# Designing a minibinder for a pentapeptide repeat protein

The target is a pentapeptide repeat-containing protein from Cyanophyceae.

Target sequence: MGIEMTPDELWFRYADGERDFRGIELIQAENNLRGNPIELRGFDLREINLRGAYLRLADFSETDLTGADLSGAFLVEATLKRTIIRNANLQSVNLHWSSLHEADLRGANLDHMNASSAFFCGAKIDTFQYAVLAYANFQNATIPKQLICRCGNLIWRTTMSDGTIVVGPQYGDGEGR

Starting binder: QSRHDFTPEEIKERRAVNVLLAKLVIDAMAEVKAEGGSAANKKTLKSLQIQLNIVEDLIAEADNL

Modelled complex:
Amino acid sequence: MGIEMTPDELWFRYADGERDFRGIELIQAENNLRGNPIELRGFDLREINLRGAYLRLADFSETDLTGADLSGAFLVEATLKRTIIRNANLQSVNLHWSSLHEADLRGANLDHMNASSAFFCGAKIDTFQYAVLAYANFQNATIPKQLICRCGNLIWRTTMSDGTIVVGPQYGDGEGR
Amino acid sequence: QSRHDFTPEEIKERRAVNVLLAKLVIDAMAEVKAEGGSAANKKTLKSLQIQLNIVEDLIAEADNL
Repeated sequence: MGIEMTPDELWFRYADGERDFRGIELIQAENNLRGNPIELRGFDLREINLRGAYLRLADFSETDLTGADLSGAFLVEATLKRTIIRNANLQSVNLHWSSLHEADLRGANLDHMNASSAFFCGAKIDTFQYAVLAYANFQNATIPKQLICRCGNLIWRTTMSDGTIVVGPQYGDGEGR
Repeated sequence: QSRHDFTPEEIKERRAVNVLLAKLVIDAMAEVKAEGGSAANKKTLKSLQIQLNIVEDLIAEADNL
């Protein structure tokens, strides 16, 4: 377990110039209502290093994470709606049950992510490989179906950018390898 | 959709799917191993191992729900 940190504490340290928050655990400051989001909406967290951080239930909606390092972070049940995540490192991130509606992921590294049951509806995404995509939803995302179905990704009832569902189970190669 | 909305049948289905996905990854690893030990193949095997670990964690999660 890493150092526990509230959103206010994280922001005060970040605003003071700190960028290294590797392995922290994000928590509520007060008596936390079980299942309530941990509010980080609309923050400027560019270039933050959250590698391996525990960010379950974090609400990063409309936050700027440009250039952040979130590799190996646990974003289970997190919300990243309209979050700017350009050029961020999300390699091996756990996005299980997370919501990334309309997130801007251009230039981000999403290789090896766990995106099972995650929602990427309307997201801007370039490519990724070796991801777990069971039940993931990419409807209206900018990544074409061919890249979702290729590149070593695991598919099961995955909704593609054009709205079609590829049932699977399959590994890595729909029609295009 | 929220994990707390799962019925016992949905939990069973997700576990069964994850077992099938694990088999697909294991078969892919065997195919890559049969191609030999090139640097590209070693990188591919590492990537497949990461996927297998993820799927095994999802199976374990279903067992604990």

Every structure and binding effect described here is computed rather than measured.

## The binder's helical faces

Q: The baseline, meaning the best design so far, is initially the starting binder. Its Ser47 hydrogen-bonds to target His112 and touches Tyr130, while its Leu58 rests on target His96. Is Ser47→Tyr + Leu58→Thr predicted to be affinity-enhancing, affinity-reducing or affinity-neutral?

A: Strongly affinity-reducing, as modelled. Tyr47 keeps both neighbours but loses the hydrogen bond, while Thr58 stays on target His96 and bonds to Asn114. The new bond may not repay the lost one, though neither mutation is tested alone.

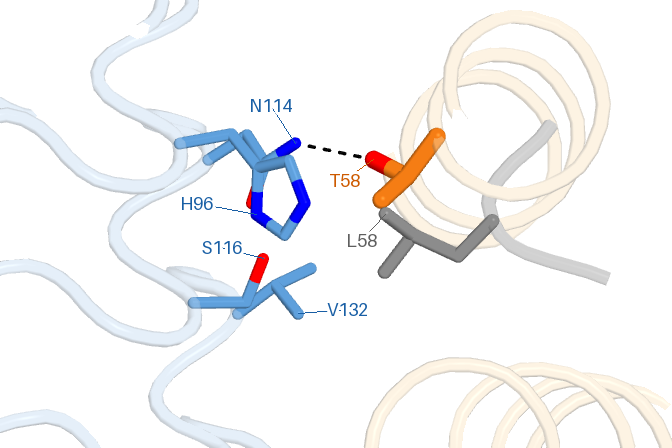
Leu58→Thr, with the old side chain gray, the new one orange, and target His96, Asn114, Ser116 and Val132 blue. These views use one predicted model apiece and draw its polar contacts as dashes; some don't hold up in repeat predictions, and the text doesn't count them.

Q: Binder Leu21, in the first helix, lies against target Leu154, and binder Val55, in the second, grazes target Val132 and Leu154. Is Leu21→Ser + Val55→Ile expected to bind worse than the baseline?

A: Yes, it is predicted to be far worse. No reliable bound structure emerges. A small polar serine plausibly leaves a hydrophobic patch uncovered.

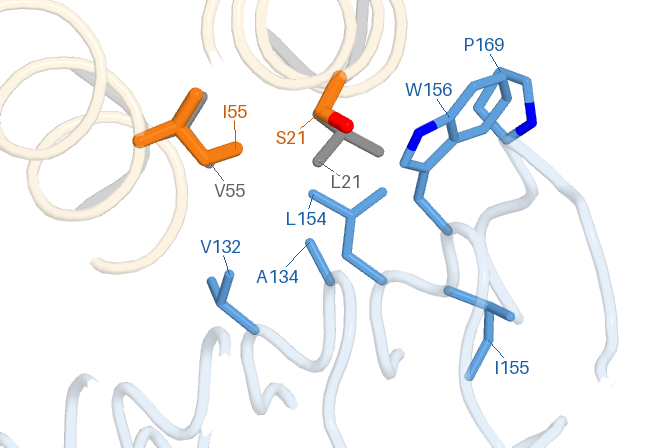
Leu21→Ser + Val55→Ile, with target Val132, Leu154, Trp156 and Pro169.

Q: Binder Arg3, in the N-terminal loop, leans on target Trp97. Binder Gln51, in the second helix, touches target Tyr130 and hydrogen-bonds to the backbone of Ala131 and Gly152. Should I worry that Arg3→Tyr + Gln51→Phe might wreck binding?

A: Yes, binding is predicted to worsen greatly. The binder cannot be placed with confidence. A rigid phenyl ring may fit poorly so near the target's backbone, though Tyr3 could contribute.

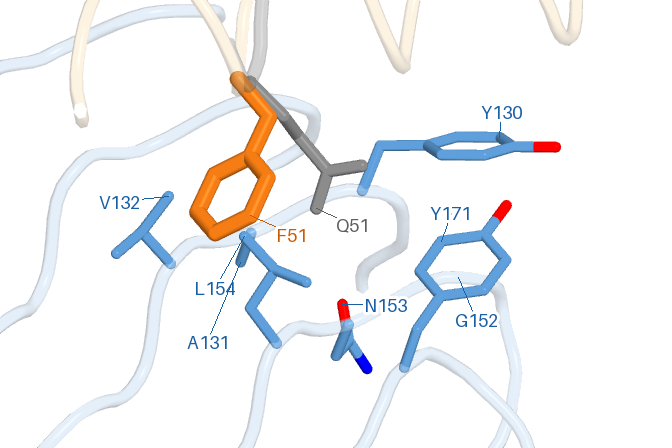
Gln51→Phe laid onto the earlier design's pose, with target Tyr130, Ala131 and Gly152.

Q: Binder Leu21 and Leu58 contact target Leu154 and His96, respectively. Would swapping the baseline for Leu21→Gly + Leu58→Val improve the design?

A: No, the prediction is a large setback. The bound arrangement is uncertain. Both replacements remove hydrophobic surface and favor helices less than leucine does, and either effect could matter.

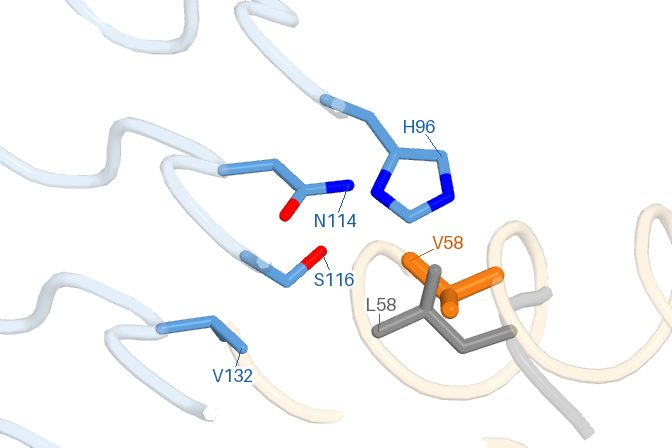
Leu58→Val, with target His96, Asn114, Ser116 and Val132.

Q: Binder Ser47 hydrogen-bonds to target His112, and binder Ile54 sits against target Asn114 and Val132. Does Ser47→His + Ile54→Ser reduce binding?

A: No, predicted binding holds, and the baseline stays. His47 preserves the hydrogen bond, while Ser54 only skims its neighbours. This suggests that position 47 accepts a larger residue if the bond survives.

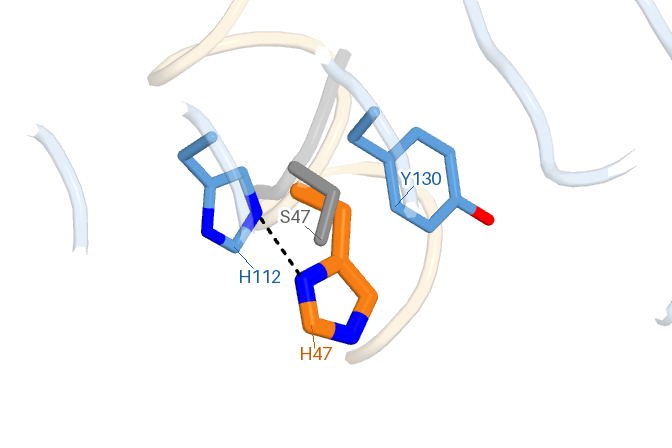
Ser47→His, with target His112 and Tyr130.

Q: Binder Leu21 covers target Leu154, and binder Ser47 meets target His112 and Tyr130. Is Leu21→Val + Ser47→Leu expected to enhance affinity, reduce it or leave it unchanged?

A: Computed affinity falls sharply. There is no trustworthy complex to inspect, but valine may be too short at position 21, and leucine's side chain cannot hydrogen-bond at 47.

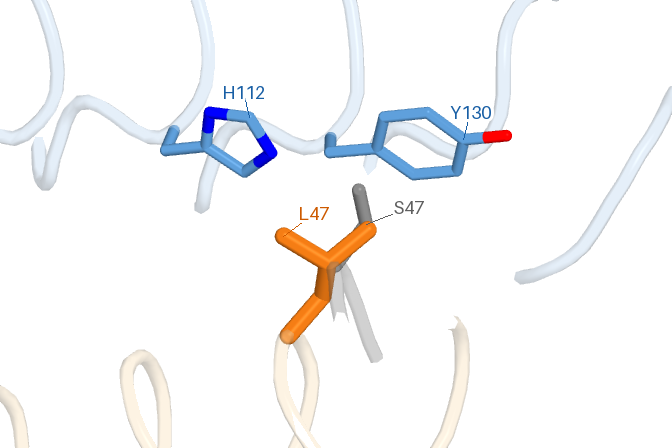
Ser47→Leu, with target His112 and Tyr130.

## Toward the helix ends

Q: Binder Ala28, late in the first helix, touches target Tyr171, and binder Leu58 touches target His96. Is Ala28→Lys + Leu58→Ile worse at binding than the baseline?

A: No, it is predicted to be far better, and it becomes the baseline. Lys28 keeps the ring contact and forms a salt bridge with target Asp173, while Ile58 merely brushes target Asn114, Ser116 and Val132. The charge pair is a plausible explanation, but this trial does not separate the mutations.

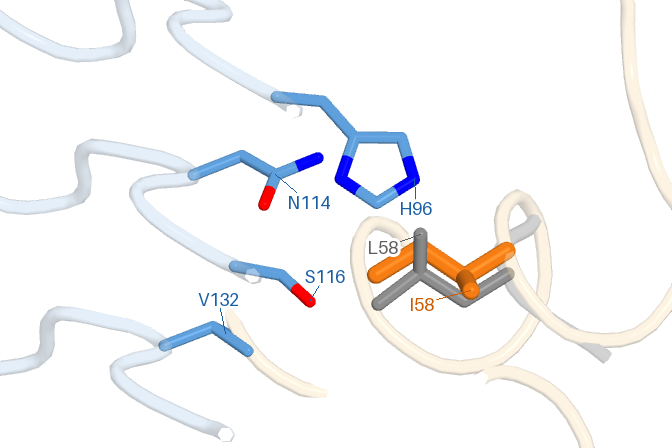
Leu58→Ile, with target His96, Asn114, Ser116 and Val132.

Q: Binder Ile11, early in the first helix, rests on target Trp97, and binder Ser47 bonds to target His112. Is there reason to fear that Ile11→Leu + Ser47→Arg spoils binding?

A: Yes, modelled binding is much weaker. Leu11 still reaches target Trp97, but Arg47 leaves target His112 and retains only Tyr130. Losing that hydrogen bond again seems costly.

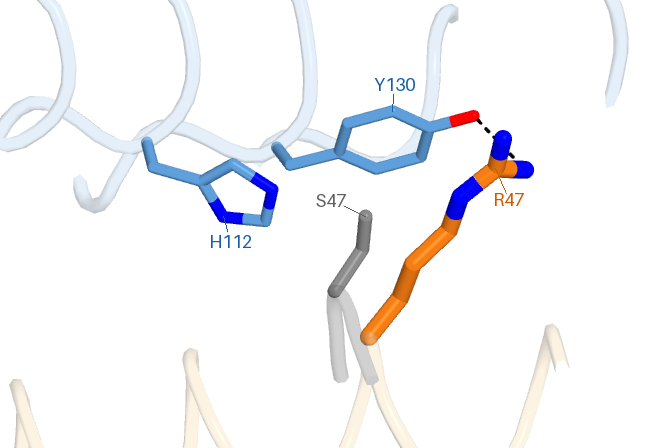
Ser47→Arg, with target His112 and Tyr130.

Q: Binder Phe6, in the loop, lies on target Trp97, and binder Lys28 engages target Tyr171 and Asp173. Would trading the baseline for Phe6→Leu + Lys28→Trp be an improvement?

A: No, it is a predicted setback. Leu6 keeps its contact, and Trp28 lies against target Tyr171 and Arg177, but the Asp173 salt bridge disappears. That loss may outweigh new links from binder Glu31 to target Arg177 and from binder Glu61 to target His96.

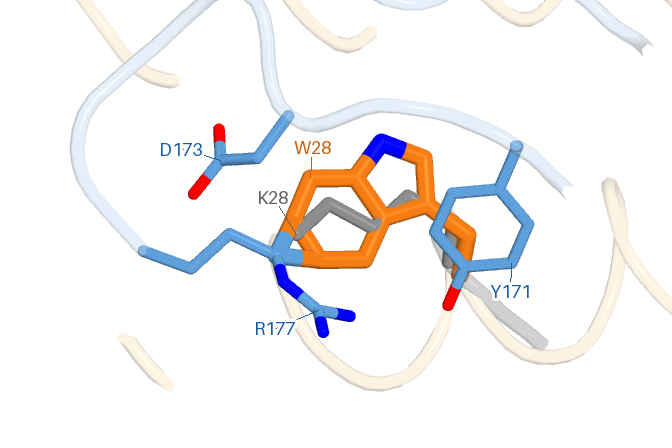
Lys28→Trp, with target Tyr171, Asp173 and Arg177.

Q: Binder Phe6 contacts target Trp97, while binder Ile58 hardly reaches target Asn114, Ser116 and Val132. Does Phe6→Leu + Ile58→Leu reduce binding?

A: No, predicted binding increases, and this variant, still carrying Lys28, becomes the baseline. Leu6 stays on target Trp97, and the restored Leu58 settles against target His96 and Ser116. Binder His4 and Glu61 gain hydrogen bonds to target Glu77 and His96, respectively. Leucine may fit position 58 better than residues that branch near the backbone, though Leu6 may share the credit.

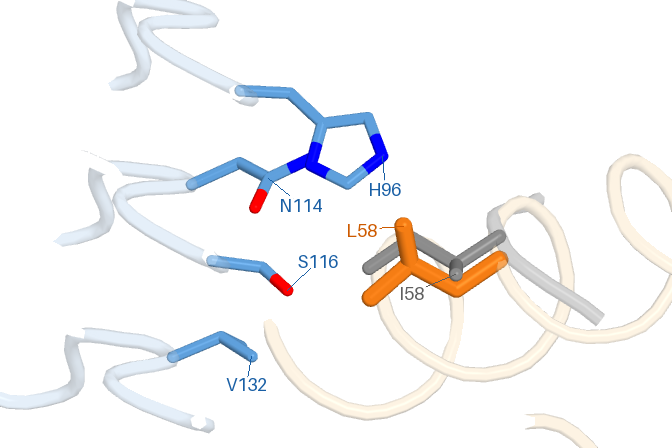
Ile58→Leu, with target His96, Asn114, Ser116 and Val132.

## Around target His96 and Trp97

Q: Binder Ser2, in the loop, grazes target Trp97, and binder Glu61 hydrogen-bonds to target His96. Does Ser2→Asp + Glu61→Arg count as affinity-enhancing, affinity-reducing or affinity-neutral?

A: It is computed to be affinity-reducing. Asp2 bonds to target Ser99 and His101 and touches Phe119, but Arg61 finds no lasting partner, and binder His4 loses target Glu77. Gains at a probably flexible terminus may not offset those losses.

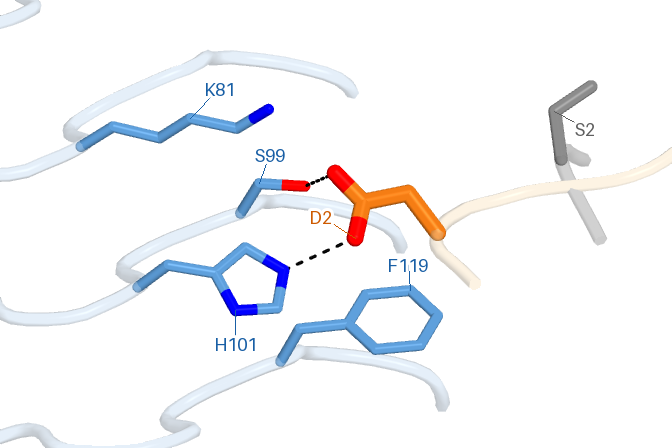
Ser2→Asp, with the old binder laid onto the new pose beside target Ser99, His101 and Phe119.

Q: Binder Arg14, in the first helix, lies against target Trp97 and Tyr135 and hydrogen-bonds to Ser117. Binder Leu48 touches target Tyr130 and Tyr171. Does Arg14→Leu + Leu48→Phe bind worse than the baseline?

A: Yes, far worse in the prediction. Phe48 keeps both tyrosines, but the binder shifts, with Leu14 meeting target Trp156 and binder Leu6 leaving target Trp97. Arginine's reach and polar tip probably help hold this end in place.

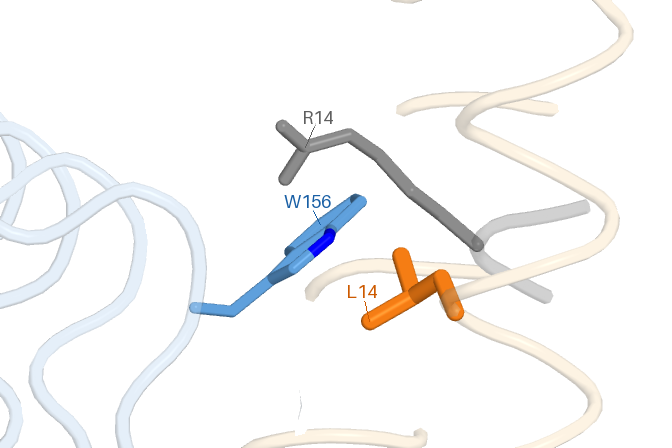
Arg14→Leu, with the old binder laid onto the new pose beside target Trp156.

Q: Binder Arg14 and Glu61 hydrogen-bond to target Ser117 and His96, respectively. Should I be concerned about Arg14→Thr + Glu61→Lys?

A: Yes, binding is expected to suffer badly. Neither new residue holds a stable contact, and binder Arg3 loses a salt bridge with target Glu77. Threonine is probably too short to stand in for arginine, and Lys61 may add to the damage.

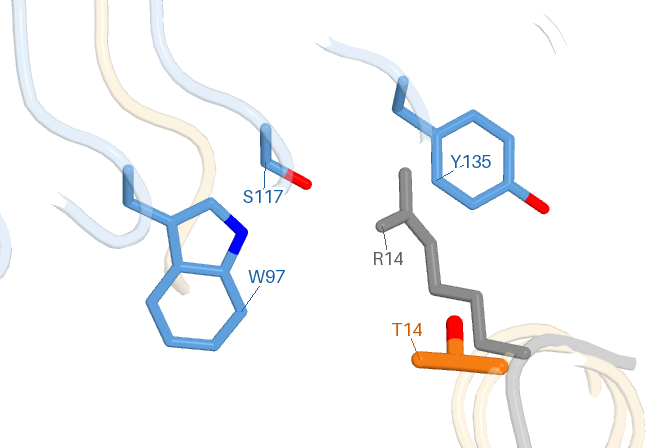
Arg14→Thr, with target Trp97, Ser117 and Tyr135.

## Around target Tyr130 and Gly152

Q: Binder His4 hydrogen-bonds to target Glu77, and binder Gln51 to the backbone of target Tyr130, Ala131 and Gly152. Would His4→Arg + Gln51→Lys improve on the baseline?

A: No, it is modelled as a major setback. Arg4 sits near the like-charged target Arg56. Lys51 touches target Val132 and Tyr171 but bonds only to Gly152, and binder Ser47 loses target His112. Repulsion and a partly buried charge could both hurt.

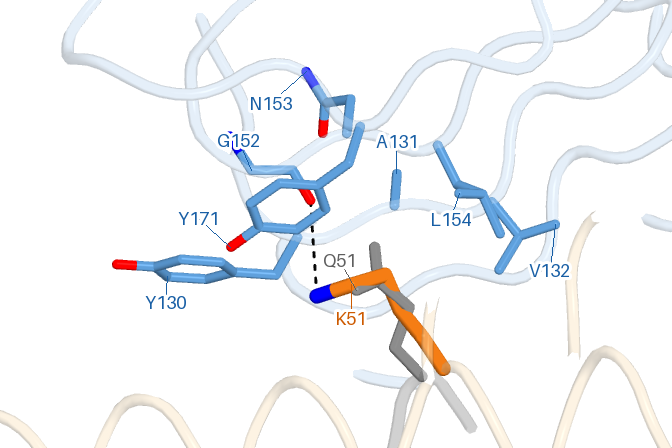
Gln51→Lys, with target Tyr130, Val132, Gly152 and Tyr171.

Q: Binder Ser47 bonds to target His112, while binder Gln51 bonds to the target's backbone and touches its Tyr130 and Leu154. Does Ser47→Asp + Gln51→Leu reduce binding?

A: No, predicted binding is about the same, and the baseline stays. Asp47 keeps the hydrogen bond, and Leu51 nestles among target Tyr130, Ala131, Leu154 and Tyr171. Hydrophobic packing may make up for the lost backbone bonds.

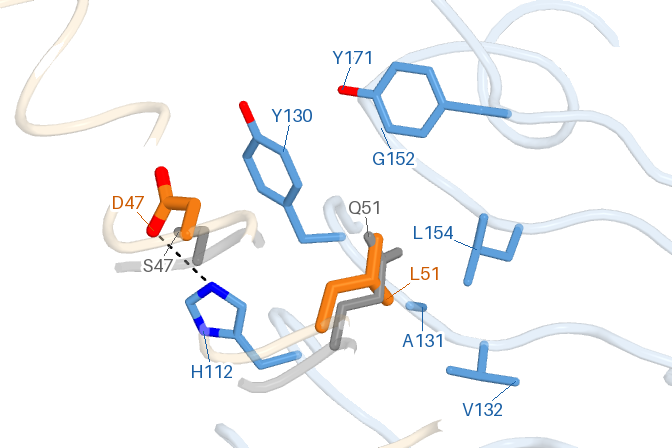
Ser47→Asp + Gln51→Leu, with target His112, Tyr130, Leu154 and Tyr171.

## The whole interface

The best design carries Phe6→Leu + Ala28→Lys, with position 58 back at leucine, and is predicted to bind far better than the start.

Final binder: QSRHDLTPEEIKERRAVNVLLAKLVIDKMAEVKAEGGSAANKKTLKSLQIQLNIVEDLIAEADNL

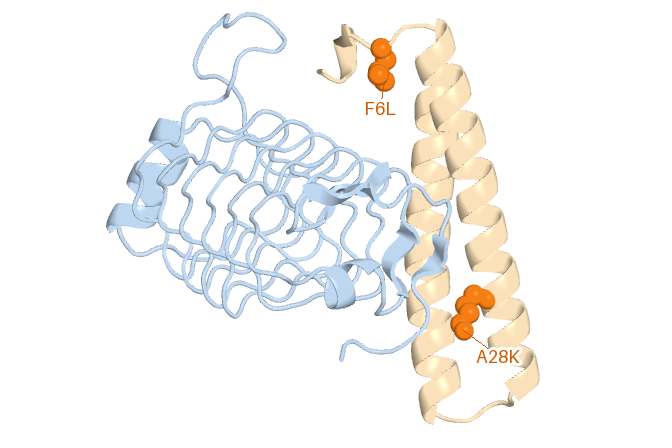
The final complex, with the target pale blue, the binder pale orange, and Phe6→Leu + Ala28→Lys as orange spheres.

Because the mutations come in pairs, preferences at single positions are inferences. On the binder's first helix, the predictions favor a long arginine at 14 against target Trp97, Ser117 and Tyr135, a hydrophobic leucine at 21 on target Leu154, and a positive lysine at 28 near target Asp173. In the loop, leucine at 6 suffices against target Trp97.

On the second helix, they favor a hydrogen-bond partner for target His112 at 47 (serine, histidine or aspartate), glutamine or leucine at 51, and leucine at 58 and glutamate at 61 beside target His96. They disfavor shortening binder residues 14 or 21, giving up the hydrogen bond at 47, placing phenylalanine or lysine at 51, and putting a positive charge at 4 or 61.